The target was the conserved phage C-terminal domain-containing protein of Adlercreutzia equolifaciens.

Target sequence: QEQETRPAEPPEPSVFDVAEPSDEDVRRVVSCINRVARKRLSADTPSVREPIAIRLAQGRTVDELCSVATCKARQWAGWEQAKARLVPKTLFGRKFDEYLADAEEGGGSDAEDERYSGAW

Starting nanobody sequence: QVQLVESGGGSVQAGGSLRLSCAASGYTFSTNSVGWFRQAPGKEREGVAALVWSLAFTYYADSVKGRFTVSLDNAKNTVYLQMNSLKPEDTALYYCAAPGSSRPDSIFRRYFRYWGQGTQVTVSA

The two are predicted to dock like this:
Amino acid sequence: QEQETRPAEPPEPSVFDVAEPSDEDVRRVVSCINRVARKRLSADTPSVREPIAIRLAQGRTVDELCSVATCKARQWAGWEQAKARLVPKTLFGRKFDEYLADAEEGGGSDAEDERYSGAW
Amino acid sequence: QVQLVESGGGSVQAGGSLRLSCAASGYTFSTNSVGWFRQAPGKEREGVAALVWSLAFTYYADSVKGRFTVSLDNAKNTVYLQMNSLKPEDTALYYCAAPGSSRPDSIFRRYFRYWGQGTQVTVSA
């Protein structure tokens, strides 16, 4: 640790070492959610934008976030009230790690729903 | 009217611990993000840690990972920074800061509007 291993970057005033994600990446995630959940969310709405931006800045990819949204849209299909929960604040909120792990293990596959124990 | 007040600073020998507090009025940490920053003499202010409680998100600068922990006491609306294994290079004025209402969950510094007065931490060899 005493060895200086920090990247040789110019000092940045005022910021954490986390780069703010691009508007394009945020829009791609919003577009995905709108498609899979049949919504009309705007990337300019703070409650929509900020949860996405935080996860991207955390190092998550657009594909990972879209996988979560797609997985939950499928799992919650047919539950009318669940459509309101298919928003970034829920999808990428406090249960995000749980939802991502579920999506990565194929929990959103319709063909595998019977074999996924889903014990919770 | 948002007001942030830091406390808990002091002098400690290297290897010691301190816990900083940030109490807020007019601002709710459970629904809004908060950041800890520090500034050593002659240096630029740098981010140390951030908490977005609503997203279960924490961030730590590489220099403090594993030694510092940010937490929230909802009942007191107070954020803490637990600083363990302190080193002389941690000596700085520590600030609590929060974004404005247009971006209440942001961790990106350009949206931070409210800043406390700071509390001094001095770590001697």

All structures and effects on binding described here were predicted by computer, not measured.

The first variant carried D105L, in the binder's CDR3, and predicted binding was improved. The starting nanobody could not be placed reliably on the target, whereas the variant settled with Leu105 against target Pro46 and Glu50. An aspartate there would probably have been repelled by Glu50, while leucine offered a nonpolar surface to the proline ring. This variant became the parent sequence.

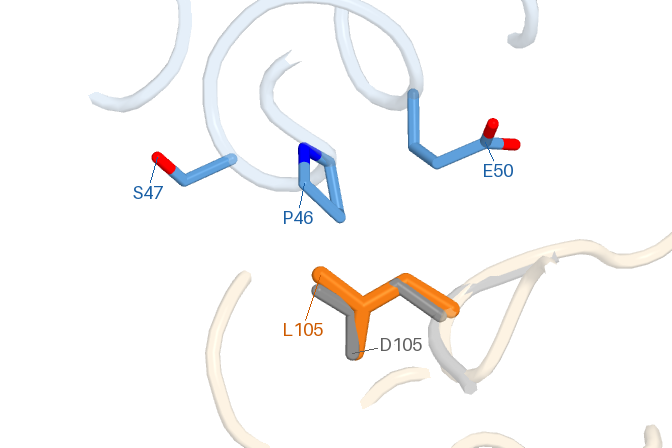
D105L near target Pro46, Ser47 and Glu50, with the earlier binder superimposed on the new pose (old side chain gray, new side chain orange, target residues blue). Here and below, any dashes link polar atoms that lie close in one sampled model; the description keeps to bonds found in a majority of the models.

With L55F/F57M/R103K, computed binding went down. In the parent's CDR2, Leu55 had rested on target Pro51 and Lys89, and Phe57 on target Pro51, Ile54 and Gly93. In CDR3, Arg103 had formed a salt bridge with target Glu50. The variant had no dependable binding pose, so although each replacement kept the general character of its residue, the combination was not tolerated.

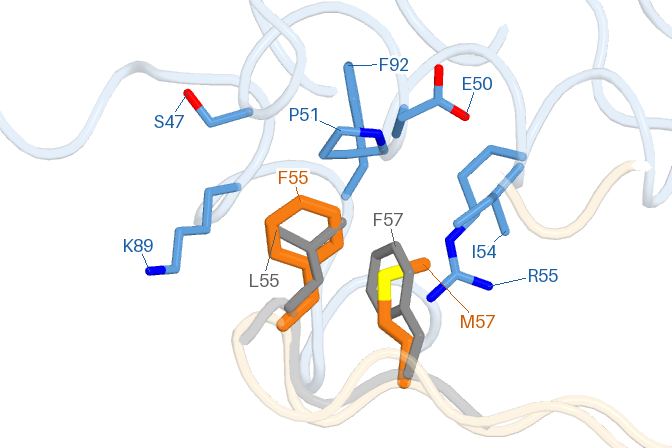
F57M and L55F superimposed on the parent's pose, near target Pro51, Ile54 and Lys89.

A56G, in CDR2, improved predicted binding. Binder Ala56 had touched target Arg94; the glycine made no lasting contact, but binder Ile107 gained one with target Val15. The benefit may therefore have been indirect, with a more flexible backbone letting the loops settle differently. Gly56 joined Leu105 in the parent sequence.

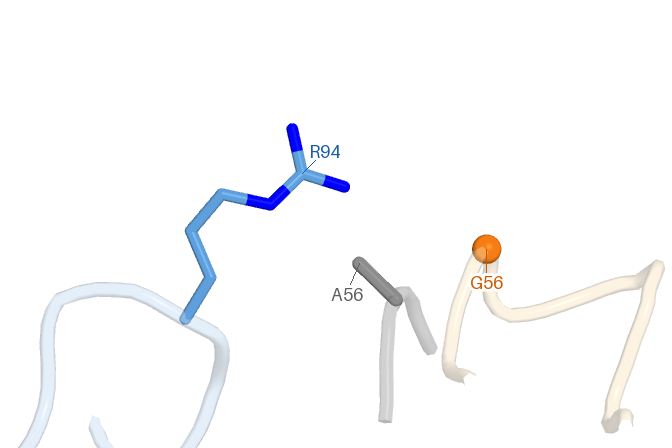
A56G beside target Arg94.

Next came L105V/S106Y/R109N, and computed binding fell sharply. Binder Arg109 had made a salt bridge with target Asp17 and a backbone-to-backbone hydrogen bond with target Phe16, and the neutral asparagine kept neither. The nanobody adopted a different pose, in which Val105 and Tyr106 lay against target Glu50 and position 105 no longer reached target Pro46. Losing the charge pair plausibly mattered, but its effect could not be separated from the others.

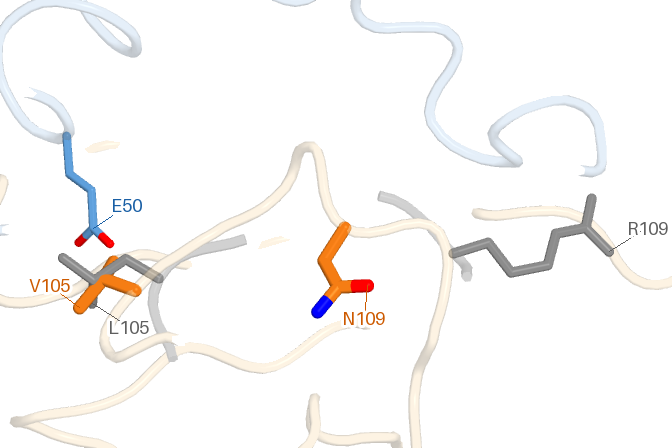
R109N and L105V with target Glu50, the earlier binder superimposed on the new pose.

The CDR3 replacement P104I reduced predicted binding. Neither residue touched the target consistently, yet the pose shifted. Binder Leu55, Leu105 and Ile107 lost their respective contacts with target Ser47, Pro46 and Val15, while new contacts formed around CDR2. Proline restricts the backbone, so it may have held the loop in a shape that positioned its neighbours.

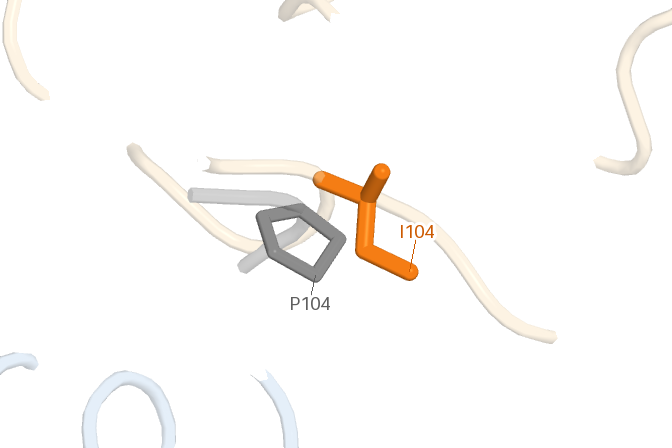
P104I, with the earlier binder superimposed on the new pose and no target residue near enough to draw.

For R103K/I107E/F108R, predicted binding was greatly reduced, and no reliable pose emerged. In the parent, Arg103 had paired with target Glu20 and Glu50, Ile107 had lain against target Val15 and Ile54, and Phe108 had covered target Glu20, Ala53 and Ala57. Placing two charged side chains on this largely nonpolar surface was a likely cause, since burying a charge strips it of water.

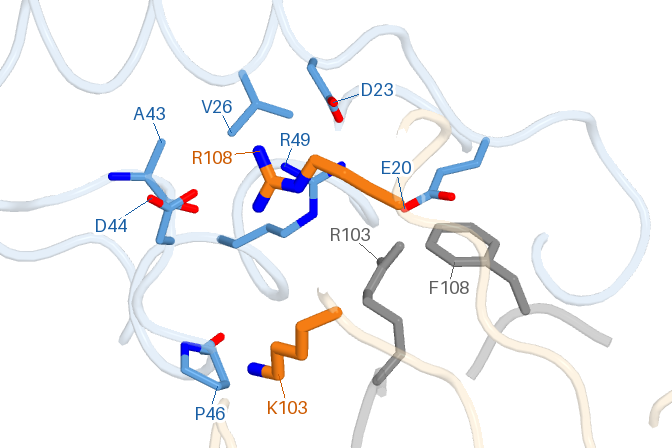
F108R and R103K superimposed on the parent's pose, near target Glu20, Asp23, Pro46 and Arg49.

With I107V/R110E/Y111H, computed binding went up. Binder Val107 kept the contacts with target Val15 and Ile54, and His111 kept a hydrogen bond to target Glu20. Binder Glu110, however, put a negative charge near Glu20 where arginine had made a salt bridge, so the local contacts did not explain the gain. Elsewhere, binder Pro104 reached target Pro46 and Leu105 reached target Ser47, suggesting a subtly better seating of CDR3. All three replacements entered the parent sequence, though none could be credited individually.

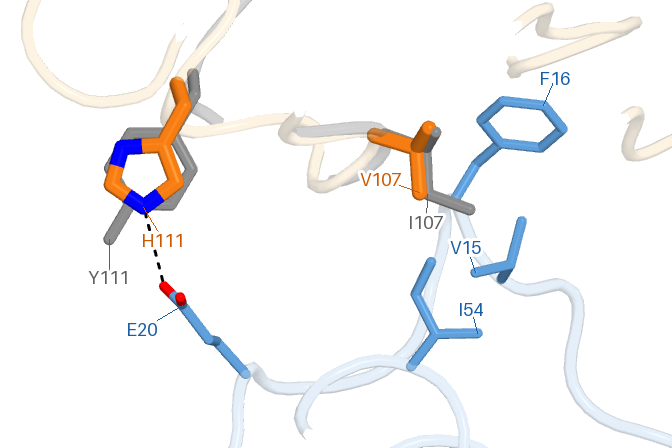
I107V and Y111H with target Val15, Phe16, Glu20 and Ile54.

L55V, in CDR2, sent computed binding steeply down. Binder Leu55 had spanned target Ser47, Pro51 and Lys89, and the shorter valine missed Pro51. The backbone hydrogen bond from binder Ser54 to target Lys89 disappeared too, as did the newly gained contacts of binder Pro104 and Leu105. Being hydrophobic was apparently not enough here without leucine's reach and shape.

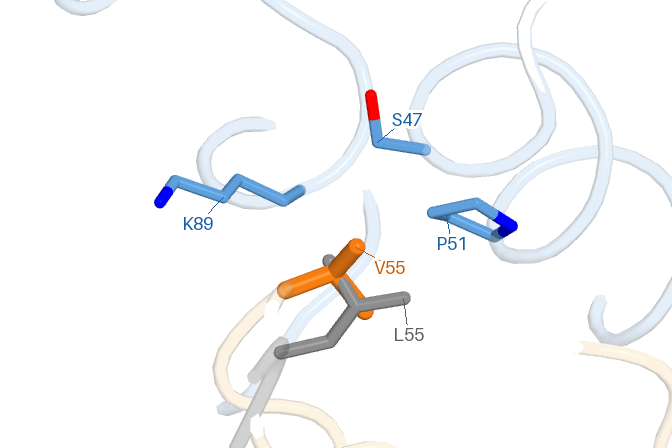
L55V with target Ser47, Pro51 and Lys89.

At the same position, L55M reduced predicted binding, though less severely than valine. Methionine retained target Pro51 but exchanged Ser47 and Lys89 for Ile54, and the hydrogen bond from binder Ser54 was again lost. The unbranched chain seemed long enough, but less suited than leucine's forked tip to filling this site.

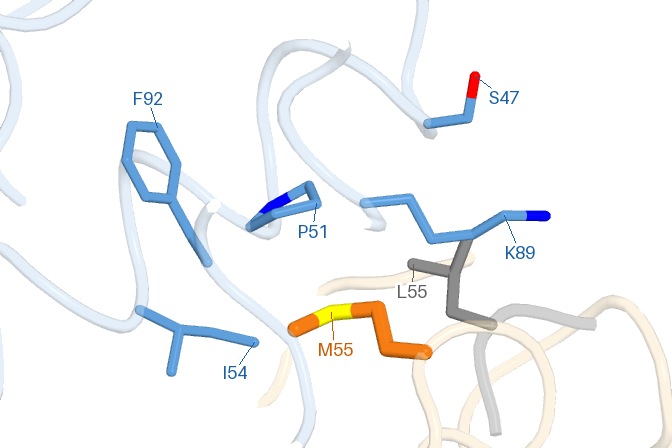
L55M among target Ser47, Pro51, Ile54, Lys89 and Phe92.

When F108W was introduced into CDR3, predicted binding was strongly reduced. Binder Phe108 had sat against target Glu20, Ala53, Ile54 and Ala57. Tryptophan gave up Ile54, reached target Pro21 and formed a hydrogen bond to the backbone of target Val18. Meanwhile, CDR2 rearranged its contacts, losing those of Ser54, Leu55 and Phe57 with target Lys89, Ser47 and Pro51, respectively. The larger ring may have gained its local interactions at the expense of the wider fit.

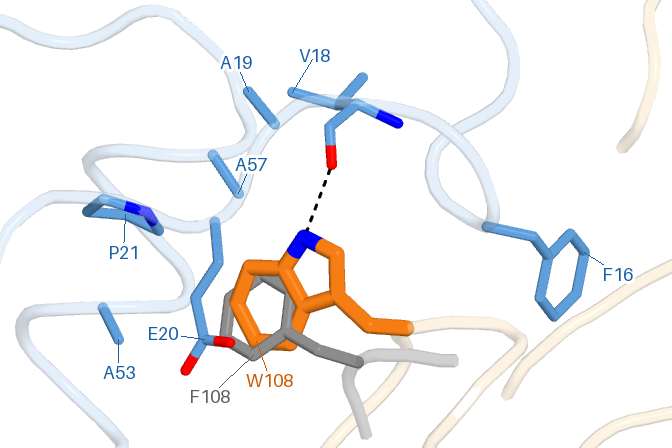
F108W with target Val18, Glu20, Pro21, Ala53 and Ala57.

The variant L55Y/P104A/L105G lowered computed binding. Binder Tyr55 kept target Pro51 and Lys89 and added a backbone hydrogen bond with target Arg94, but lost Ser47. Binder Ala104 and Gly105 only grazed the target, where proline and leucine had together covered target Pro46, Ser47 and Glu50. Trimming these side chains probably removed useful packing, although the tyrosine could also have contributed.

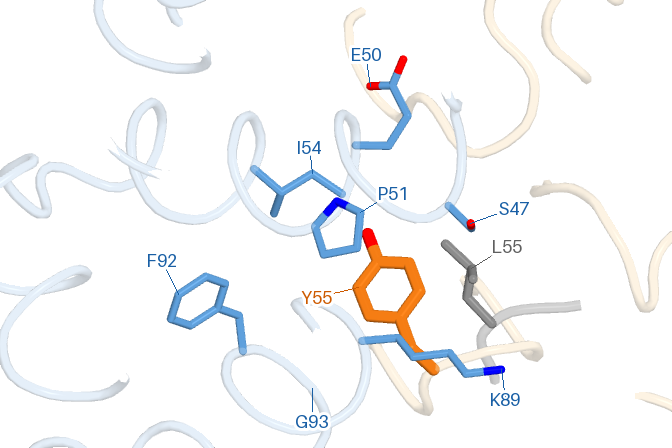
L55Y with target Ser47, Pro51, Ile54 and Lys89.

After F57L/R103F/F108N, computed binding dropped a long way. Binder Phe103 still touched target Glu50 but could not replace arginine's salt bridges to Glu20 and Glu50, and Asn108 made only glancing contacts, leaving target Ala53, Ile54 and Ala57. In the shifted pose, binder Leu57 met target Arg55 and Gln58 instead of Pro51 and Gly93. The combined loss of charge pairing and aromatic packing was a plausible explanation.

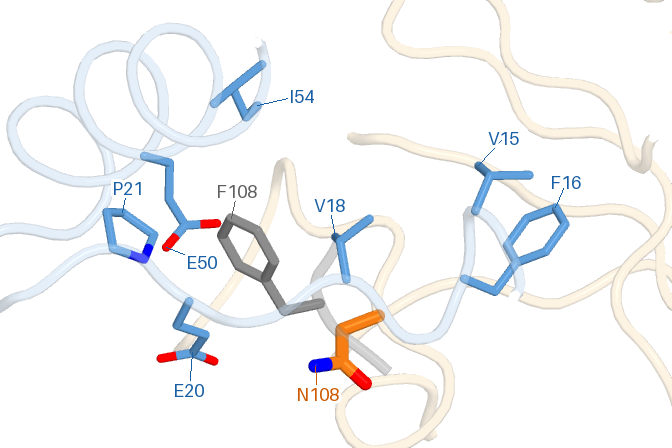
F108N with target Phe16, Val18, Glu20 and Ile54.

L105R greatly reduced predicted binding. The arginine formed a salt bridge with target Glu50 but gave up leucine's contacts with target Pro46 and Ser47. The pose moved, and binder Ser54 and Leu55 both let go of target Lys89. Since leucine had also outperformed aspartate, this position appeared to favor nonpolar packing over a charge of either sign.

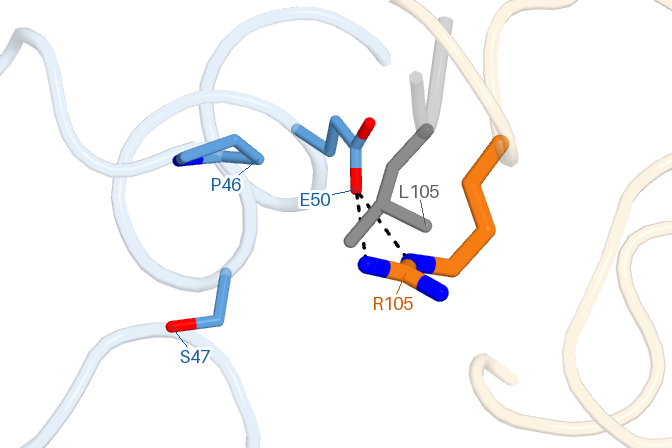
L105R with target Pro46, Ser47 and Glu50.

One residue along, S106R also drove computed binding far down. Binder Ser106 had only brushed target Glu50, yet with arginine the nanobody could no longer be placed with confidence. There may have been too little room for a long, charged side chain; a residue with little contact is not necessarily free to change.

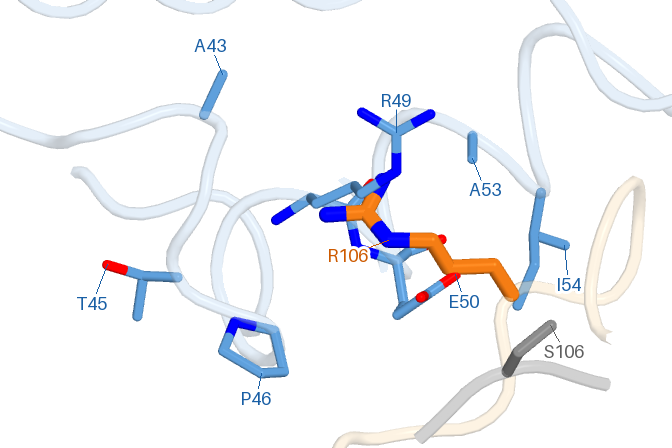
S106R superimposed on the parent's pose, near target Pro46, Arg49, Glu50 and Ala53.

In the variant L55F/F57I/R109G, predicted binding was much reduced. Binder Gly109 lost arginine's salt bridge to target Asp17 and its hydrogen bond to the backbone of target Phe16. The pose shifted: binder Phe55 left target Ser47 and Lys89 for a patch including Ile54, Phe92 and Gly93, while Ile57 moved to target Ile54, Arg55 and Gln58. Framework Phe37 also parted from target Phe16. The new CDR2 contacts apparently did not make up for these losses.

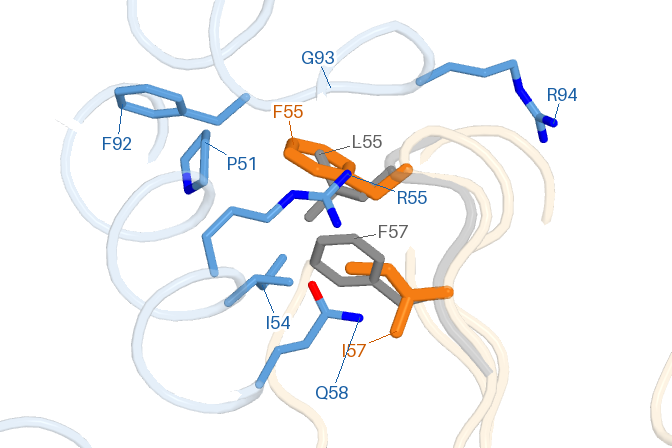
L55F and F57I near target Pro51, Ile54, Arg55, Gln58 and Phe92, with the earlier binder superimposed on the new pose.

W53E/F57Y/E110R left predicted binding essentially unchanged. Binder position 53 made no persistent contact before or after, Tyr57 lost phenylalanine's contacts with target Pro51 and Gly93, and Arg110 restored the salt bridge with target Glu20. Binder Arg109 also lost its hydrogen bond to target Phe16. Gains and losses may have cancelled, or each may have mattered little. The parent sequence was retained.

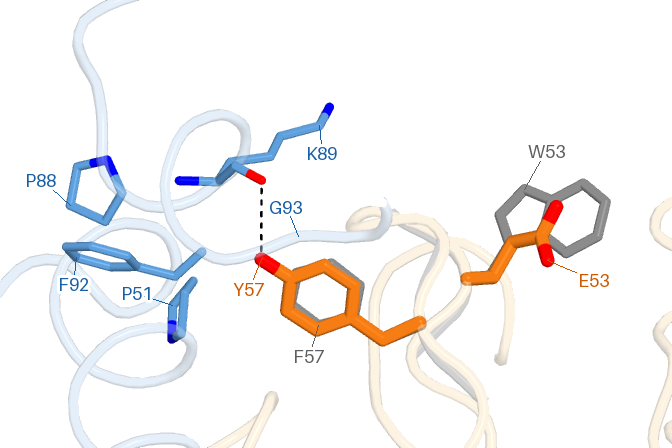
F57Y and W53E with target Pro51, Pro88, Lys89, Phe92 and Gly93.

The best design overall carried A56G/D105L/I107V/R110E/Y111H. Its predicted binding was greatly improved over the start, and its interface was modelled with moderate confidence.

Final sequence: QVQLVESGGGSVQAGGSLRLSCAASGYTFSTNSVGWFRQAPGKEREGVAALVWSLGFTYYADSVKGRFTVSLDNAKNTVYLQMNSLKPEDTALYYCAAPGSSRPLSVFREHFRYWGQGTQVTVSA

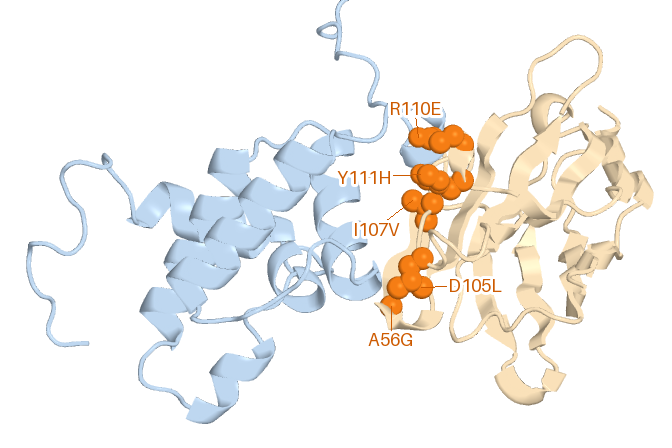
The whole final complex, with the target in pale blue, the binder in pale orange and the side chains that differ from the start as orange spheres.

Taken together, the predictions favored a binder that laid closely fitted nonpolar side chains along the target's helical surface from Pro46 to Ala57. Single replacements gave the clearest support for binder Leu55 against target Ser47, Pro51 and Lys89, Leu105 against target Pro46, Ser47 and Glu50, and Phe108 against target Ala53, Ile54 and Ala57. They also favored Gly56, Pro104 and Ser106 in the binder, probably for reasons of loop shape and space. Binder Val107 and Tyr59 extended the packing to target Val15 and Ile54, and binder Phe37 and Ala50 covered target Phe16.

Around this core, the favored design met the target's acidic residues with polar partners: binder Arg103 for Glu20 and Glu50, Arg109 for Asp17, and a hydrogen-bonding residue at 111 for Glu20. These were only changed alongside other replacements, so their individual importance was less certain, and no charge preference was established at 110. The predictions argued against a charge at binder position 105, arginine at 106, charges at 107 and 108 together, and changes of size or shape at 55 and 108, even when a replacement offered a new salt bridge or hydrogen bond.